# A nanobody against a carrier domain-containing protein

The target is a carrier domain-containing protein, and the sequence used here may be just one domain of it.

Target sequence: MPENAELRKVADFLATQPAAAEVTYDDLTRAKTREELGISSLNMILILVNYLKEHTGGTVALKPEWVSRLNDVEGILSVFREIDRESRTAASA

The site is a largely acidic surface made of helical residues (Asp26, Asp27, Arg30, Glu35 to Leu37) and loop residues (Pro18, Ala21 to Val23, Gly38 to Ser40). The binder is a nanobody, numbered sequentially rather than by an antibody scheme.

Starting nanobody: QVQLQESGGGLVQAGGSLRLSCAVSGIPFSRYRNYWYRQAPGKQRELVAIIFHRGKQAYADSAKGRFTISRDNTKNTVYLQMDNLKPEDTAVYYCNARKDGGDYWGQGTQVTVSS

Predicted complex (target, then binder):
């Protein structure tokens, strides 16, 4: 089966983060919860902040509603997806 | 043949301690991640702790500050030290070894914490 490009992108970014460096693409396809990825809630927030800085240049601020969605893998992926969408919207403004 | 054998479970009073062991054979132990899961009657199996092959540890919120995962590569054994046990820790505890394509489970050891 070909890899899911969205999952690959997230896995590649997580590999650059010290708190998530051992998380793999396979982990993202199997795990249901953030805890199963071995990432603390604080570290997941920090990873998200780093993603915002790197992919939006700081033009998109952390939204409190994203924090409540970080307890499972589907929620994490949905937040990354939303940041990417917000980044495109901010760039075109 | 891959085998994971848990031991060290039993009955203990609340506030007590237990040390679980999981002896692993049939795989290159030091290259695998090790997990402890638990399952209480009528509940879904839940993560307790992880130890990555390089030694990084992670814990579920329910275990933080009370449980410690460790391993000894010379004995091919992973441990779970459980301190300040509570009745809600009562469950069957399962050892898991995982790597790309490999996912192996023990049969479990019962831990019962009485009030």
């Amino acid at each position: 089966m070909p890899e899911n490009a969205e999952l690959r992108k997230v896995a590649d970014f997580l590999a650059t983060q010290p708190a998530a460096a051992e998380v793999t693409y396979d982990d993202l396809t199997r795990a249901k919860t953030r805890e199963e990825l071995g990432i603390s809630s604080l570290n997941m927030i920090l990873i998200l902040v780093n993603y915002l800085k790197e992919h939006t240049g700081g033009t998109v601020a952390l939204k409190p509603e994203w924090v409540s969605r970080l307890n499972d893998v589907e929620g994490i992926l949905s937040v990354f997806r939303e940041i990417d969408r917000e980044s495109r919207t901010a760039a075109s403004a | 043949q891959v085998q994971l054998q848990e031991s060290g479970g039993g009955l203990v009073q609340a506030g007590g301690s237990l040390r679980l062991s999981c002896a692993v054979s049939g795989i290159p132990f030091s290259r695998y991640r090790n997990y402890w899961y638990r399952q209480a009657p009528g509940k879904q199996r839940e993560l307790v702790a992880i130890i990555f092959h390089r030694g990084k540890q992670a814990y579920a919120d329910s275990a933080k500050g009370r449980f410690t995962i460790s391993r000894d590569n010379t004995k091919n054994t992973v441990y779970l030290q459980m301190d300040n046990l509570k009745p809600e820790d009562t469950a069957v505890y399962y050892c898991n070894a995982r790597k790309d394509g490999g996912d192996y489970w023990g049969q479990g050891t019962q831990v019962t914490v009485s009030s």

At the outset, the nanobody's CDR1 reaches target Glu22 and Asp27, its CDR2 lies along the loops, and its framework meets Glu35 and Glu36. CDR3 places Arg98 near target Arg30 and Asp100 near target Asp26, both like-charge pairings.

Binding has not been measured, and every structure and outcome here is a model's prediction. Each variant is built on and compared with the template, the best design so far.

## CDR1, CDR2 and the target's loops

The first variant, A58F, is superior to the starting design by the score. In CDR2, Ala58 touches only target Gly38, whereas the phenylalanine also lies against Glu35 and Ile39. A glycine leaves its backbone exposed, and the flat ring probably gains by covering that surface. This variant becomes the template.

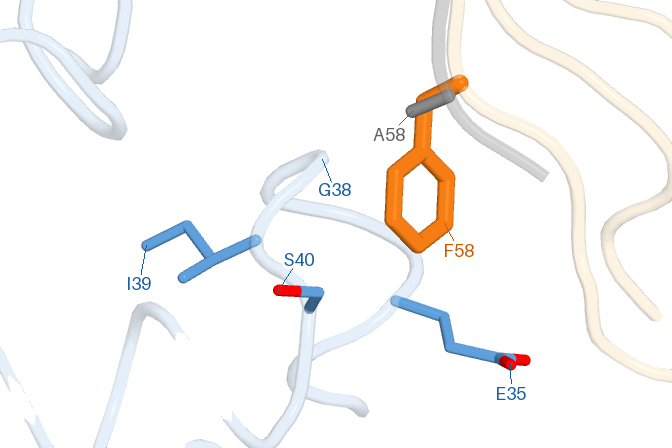
A58F beside target Glu35, Gly38, Ile39 and Ser40, with the old side chain in gray, the new one in orange and target residues in blue. These views use one predicted model apiece and draw its polar contacts as dashes; the text follows the consensus of the predictions, so the two can differ.

R33G, in CDR1, is far inferior by the score. Arg33 forms a salt bridge with target Asp27 and a hydrogen bond to the Glu22 backbone, while glycine makes no lasting contact. The nanobody's Asp61 also loses its backbone bond to Glu35. The long cationic side chain appears to be an anchor, so it stays.

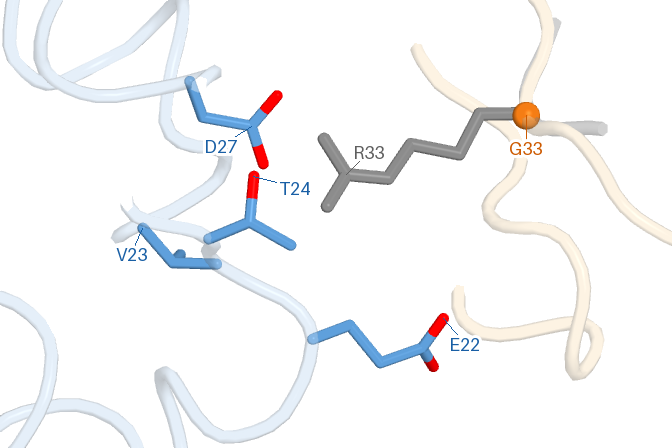
R33G with target Glu22, Val23, Thr24 and Asp27.

Combining F52R in CDR2 with R98I and D100G in CDR3 gives a variant far inferior to the template. Arg52 adds a salt bridge with target Glu22, and Ile98 only grazes Arg30. Gly100 trades the aspartate's hydrogen bond to Thr24 for a backbone bond to Arg30. Both of CDR3's like-charge pairings disappear, so the contacts do not explain the result.

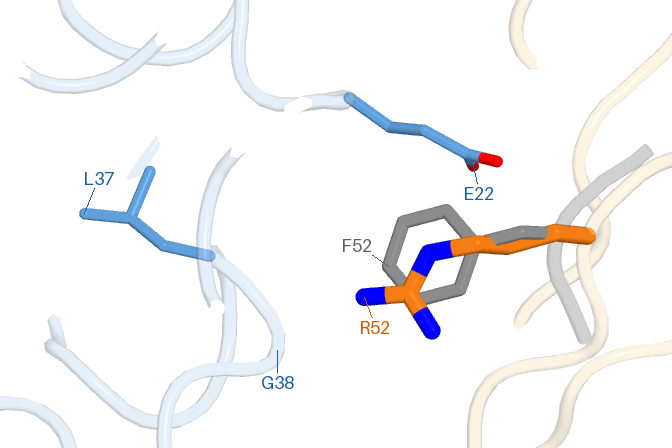
F52R with target Glu22, Leu37 and Gly38.

F52R alone is inferior by the score, though less severely. The arginine again rests on target Glu22 and pairs with its charge, but the nanobody's Arg33 loses its bond to that residue's backbone. An exposed salt bridge may be poor compensation for disturbing the anchor. Phe52 remains in the template.

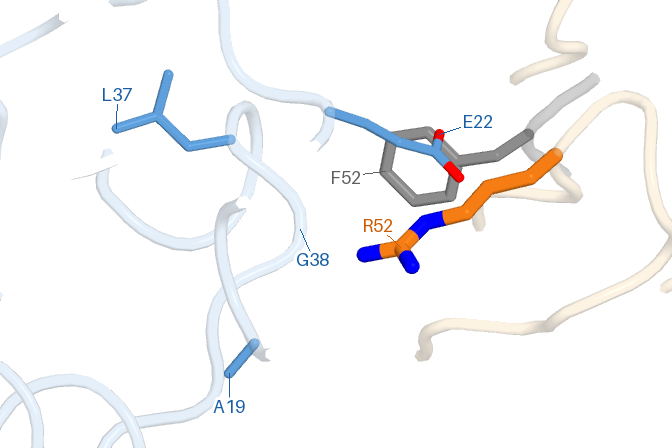
F52R with target Ala19, Glu22, Leu37 and Gly38.

With F52R, H53T and R54S together, the variant is superior and becomes the template. Arg52 now hydrogen-bonds to the backbone of target Ala21 and Gly38 instead of forming the salt bridge. His53 and Arg54 had only skimmed Glu22, but Thr53 and Ser54 bond to it through their backbones, and the threonine adds side-chain bonding and packing. The smaller residues probably let CDR2 close around the glutamate, although their contributions cannot be separated.

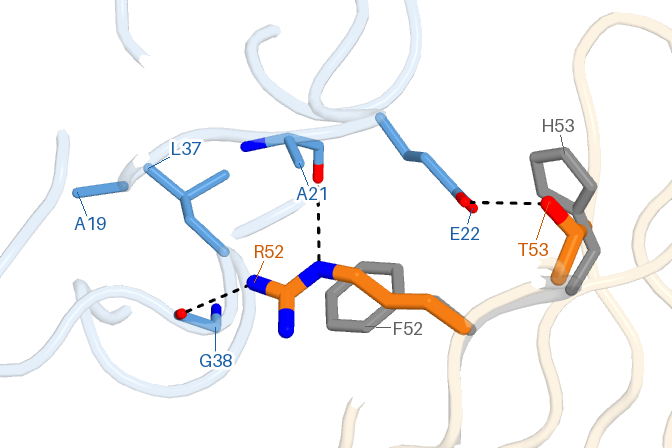
F52R and H53T with target Ala19, Ala21, Glu22, Leu37 and Gly38.

R52K and Q57T in CDR2, joined by D100G, prove inferior by the score. Lys52 keeps the bond to target Gly38 but loses Ala21, plausibly because an amine cannot span backbone carbonyls as a guanidinium group can. Position 57 has no stable contact either way. Gly100 gives up target Thr24 and bonds to Arg30, while neighboring Gly101 bonds to Asp26. The lysine is a reasonable but unproven suspect.

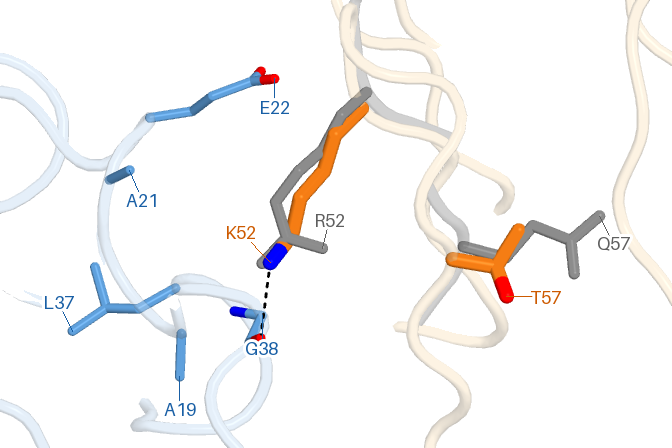
R52K and Q57T with target Ala19, Ala21, Glu22, Leu37 and Gly38.

The pair R33P and F58H is far inferior. The model cannot place this nanobody reliably, so there are no new contacts to read. Proline removes the charge that met target Asp27, and histidine puts a smaller, more polar ring where Phe58 covered Glu35 and Gly38 to Ser40. Either could contribute.

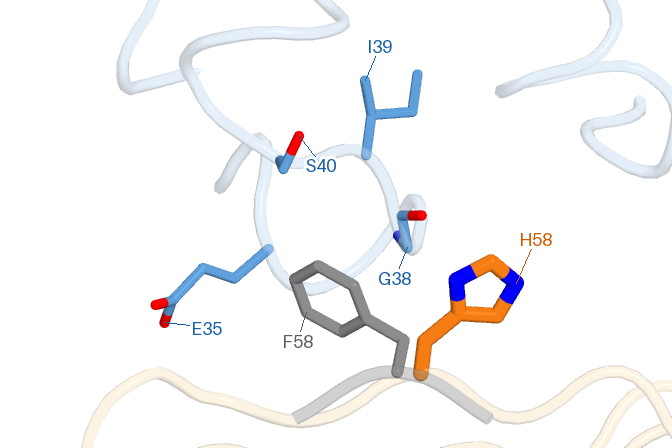
F58H with target Glu35, Gly38, Ile39 and Ser40.

## Around the helix bearing Asp26, Asp27 and Arg30

R33K with D100G is superior by the score. Lys33 packs less on target Glu22 than arginine did, but preserves both the bond to its backbone and the Asp27 salt bridge. Gly100 sacrifices the Thr24 contact and removes a negative charge near Asp26. Its backbone bonds to Arg30, and that of Gly101 to Asp26 and Arg30, suggesting that CDR3 now fits the helix more closely.

Both substitutions enter the template. D100G also appeared in inferior variants, so any benefit from it depends on its company.

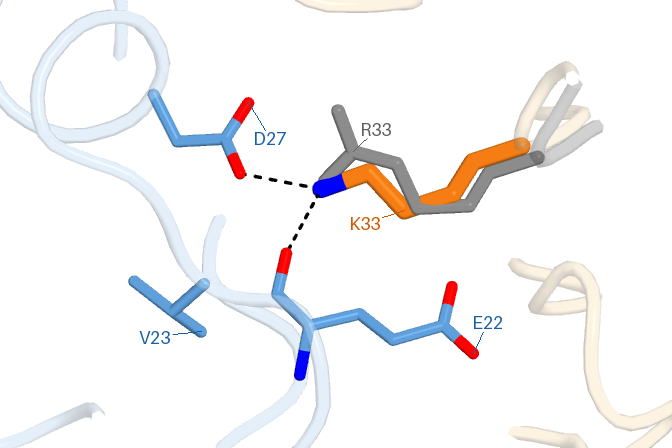
R33K with target Glu22, Val23 and Asp27.

By the score, the CDR3 substitution D103N is inferior. Aspartate and asparagine both lie against target Arg30, so the contacts show no cause. Losing a negative charge near that arginine may matter even without a salt bridge.

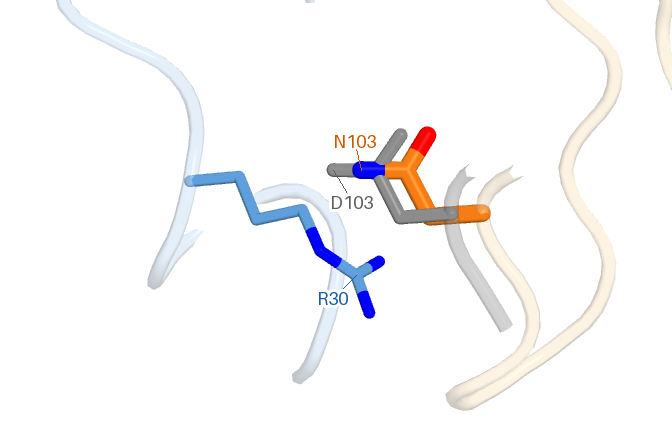
D103N with target Arg30.

A variant carrying R98I, G101P and D103N is also inferior. Arg98 only brushed target Asp27, and Ile98 settles against Arg30 instead. Pro101, which has no backbone NH, loses the glycine's bonds to Asp26 and Arg30, and Asn103 retains just a glancing contact with Arg30. The added hydrophobic contact apparently does not make up for the polar ones.

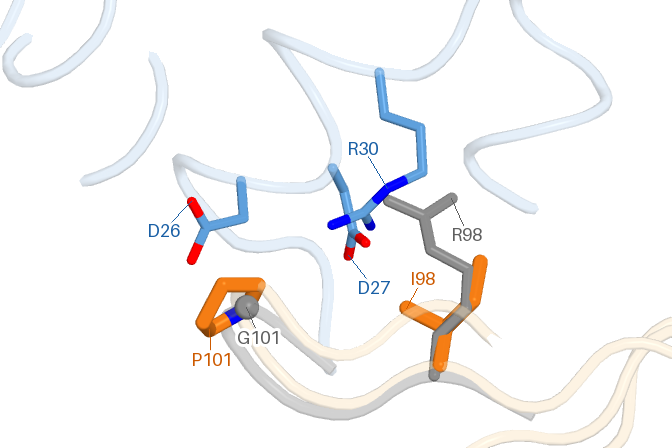
G101P and R98I with target Asp26, Asp27 and Arg30.

K56R in CDR2, with G101P and D103N, comes out about level with the template, which is kept. Arg56 is peripheral, like the lysine, grazing target Pro18 and now Ala21, where the nanobody's Arg52 loses its packing. Pro101 retains a backbone bond to Arg30, and Asn103 still leans on that residue. This casts suspicion on R98I in the previous variant, although K56R could be offsetting a loss here.

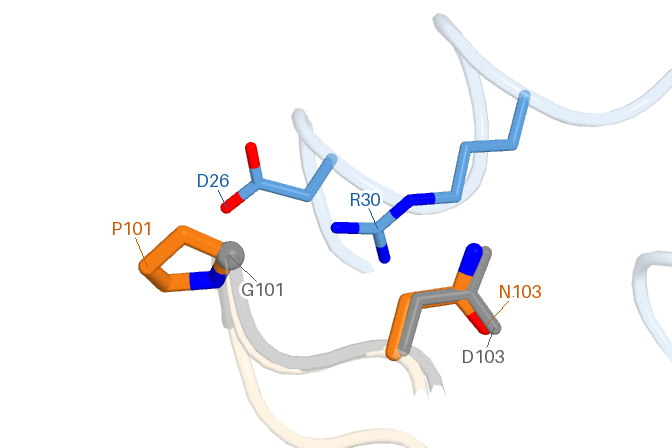
G101P and D103N with target Asp26 and Arg30.

## The network around Glu22

R52Q with R98V is far inferior by the score. Gln52 still rests on target Glu22 but no longer bonds to Ala21 or Gly38, and the nanobody's Thr53 loses its hold on Glu22. New contacts from Val98 to target Arg30, Ser54 to Glu22 and Ile50 to Glu36 do not compensate. Arg52 may help position its neighbors, though the loss of Arg98 could share the blame.

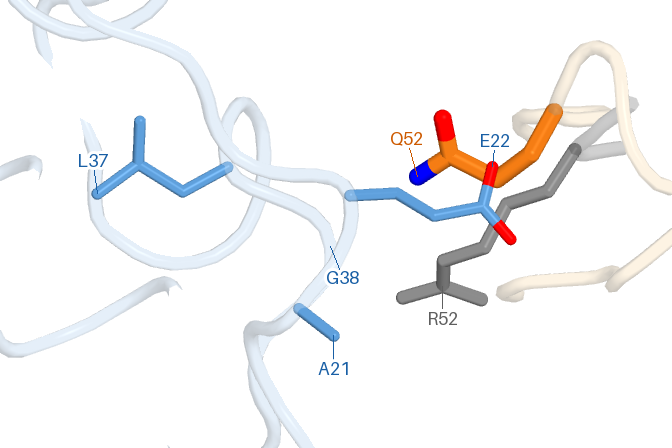
R52Q with target Ala21, Glu22, Leu37 and Gly38.

Y35E in CDR1, T53E and G100P together give a far inferior variant. The nanobody's position 35, which lightly touched target Asp27 and Glu36, now only brushes Glu36. Glu53 abandons target Glu22, and Pro100 swaps the bond to Arg30 for packing on Asp26. The nanobody's Arg52 rearranges, while Lys33 and Tyr37 lose their hydrogen bonds to Glu22 and Glu36, respectively. Repulsion between the added carboxylates and the acidic site is a likely contributor.

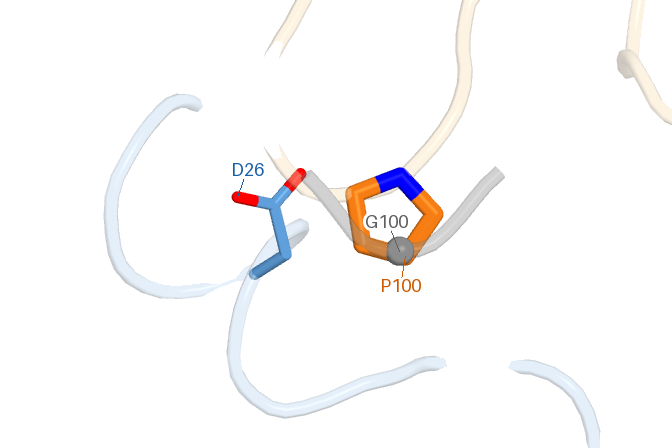
G100P with target Asp26.

The score puts K33H with R98A far below the template. Histidine, shorter than lysine and mostly neutral, holds neither target Glu22 nor Asp27. The nanobody's Arg52 leaves Ala21 and Gly38 for Asp27 and Leu37, as if filling the vacancy, while Ala98 and Tyr35 meet target Arg30. Although R98A is not separated out, the result agrees with R33G in suggesting that position 33 needs reach and positive charge.

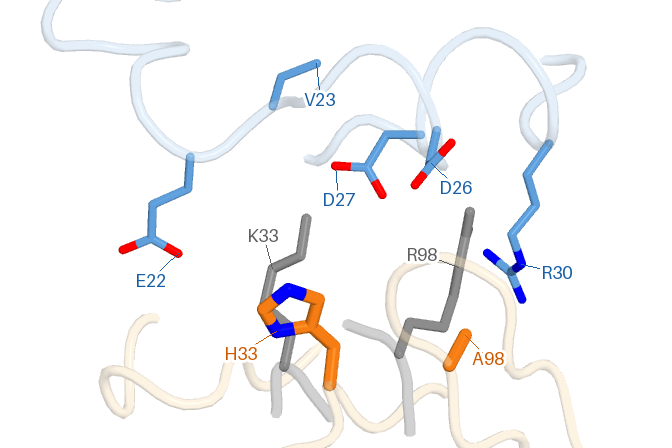
K33H and R98A with target Glu22, Val23, Asp26, Asp27 and Arg30.

## CDR3 and its neighbors

R98N is inferior by the score. Asn98 hydrogen-bonds to target Thr24 and Asp26, where arginine hardly met Asp27, but the whole nanobody shifts. Its Tyr35 gains a bond to Asp27 and Arg52 one to the Glu36 backbone, while framework Tyr37 leaves target Glu36 and Leu47 leaves Glu35. Despite its sparse contacts, Arg98 may help maintain the orientation that seats the framework.

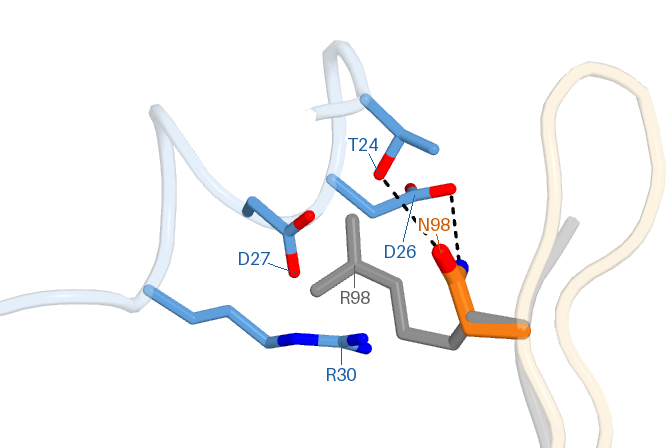
R98N with target Thr24, Asp26, Asp27 and Arg30, the old binder laid onto the new pose.

D103W yields an inferior variant as well. Tryptophan lies against target Arg30 as aspartate did, but the nanobody's Gly100 loses its backbone bond to that arginine. Bulk may disturb the loop, and, as with D103N, a complementary charge is gone.

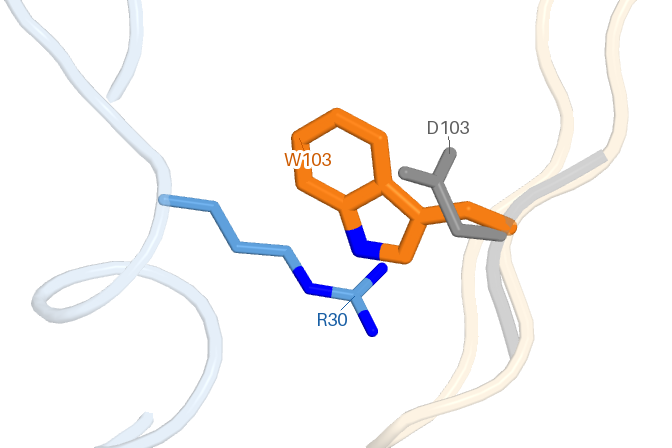
D103W with target Arg30.

With G101D, the score is essentially unchanged, and the template stands. The backbone still bonds to target Arg30 but no longer to Asp26. As with the level variant containing Pro101, the bond to Asp26 seems dispensable.

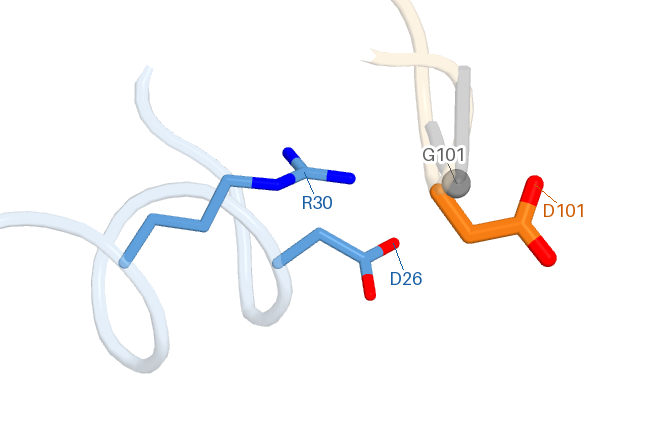
G101D with target Asp26 and Arg30.

T53S, R98I and G101P combine into a variant that is inferior by the score. Ser53 keeps the hydrogen bonds to target Glu22 but, lacking threonine's methyl group, loses the packing. Ile98 rests on Arg30, while Pro101 loses its backbone bonds and only skims Asp26. The nanobody's Ser54 gains a bond to Glu22, but Arg52 releases Ala21. With both loops altered, no single cause stands out.

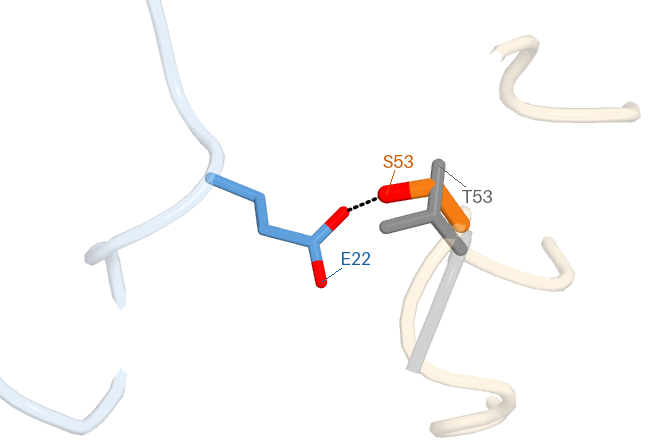
T53S with target Glu22.

## The whole interface

The best design is the template completed by R33K and D100G, which also carries F52R, H53T, R54S and A58F. It is far superior to the start by the score, and its interface is predicted with confidence.

Final nanobody: QVQLQESGGGLVQAGGSLRLSCAVSGIPFSRYKNYWYRQAPGKQRELVAIIRTSGKQFYADSAKGRFTISRDNTKNTVYLQMDNLKPEDTAVYYCNARKGGGDYWGQGTQVTVSS

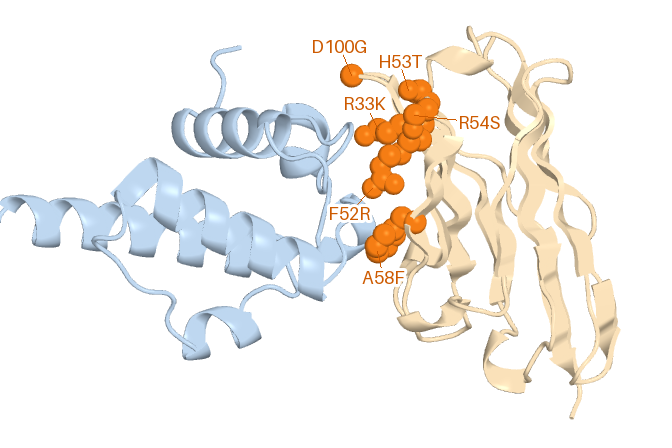
The final complex, with the target in pale blue, the nanobody in pale orange and side chains that differ from the start as orange spheres.

The predictions favor a long cationic side chain, lysine or arginine, at nanobody position 33, linking target Asp27 to the Glu22 backbone. In CDR2 they favor Arg52 bridging the backbone of target Ala21 and Gly38, provided it comes with small polar neighbors such as Thr53 and Ser54 around Glu22. Phenylalanine suits position 58, over the target's Gly38 loop, while framework Tyr37, Leu47 and Asp61 hold target Glu35 and Glu36.

In CDR3, the favored arrangement has Gly100, alongside Lys33, letting the backbone approach target Arg30, with Asp103 nearby and some latitude at position 101. Arg98 is worth keeping, since every variant that replaces it is inferior, though only R98N tests it alone.

The predictions discourage short or neutral residues at position 33, added acids facing the target's carboxylates, and new CDR3 contacts that unseat the framework. This target appears to reward hydrogen bonds that can all form together in a single pose more than any isolated salt bridge.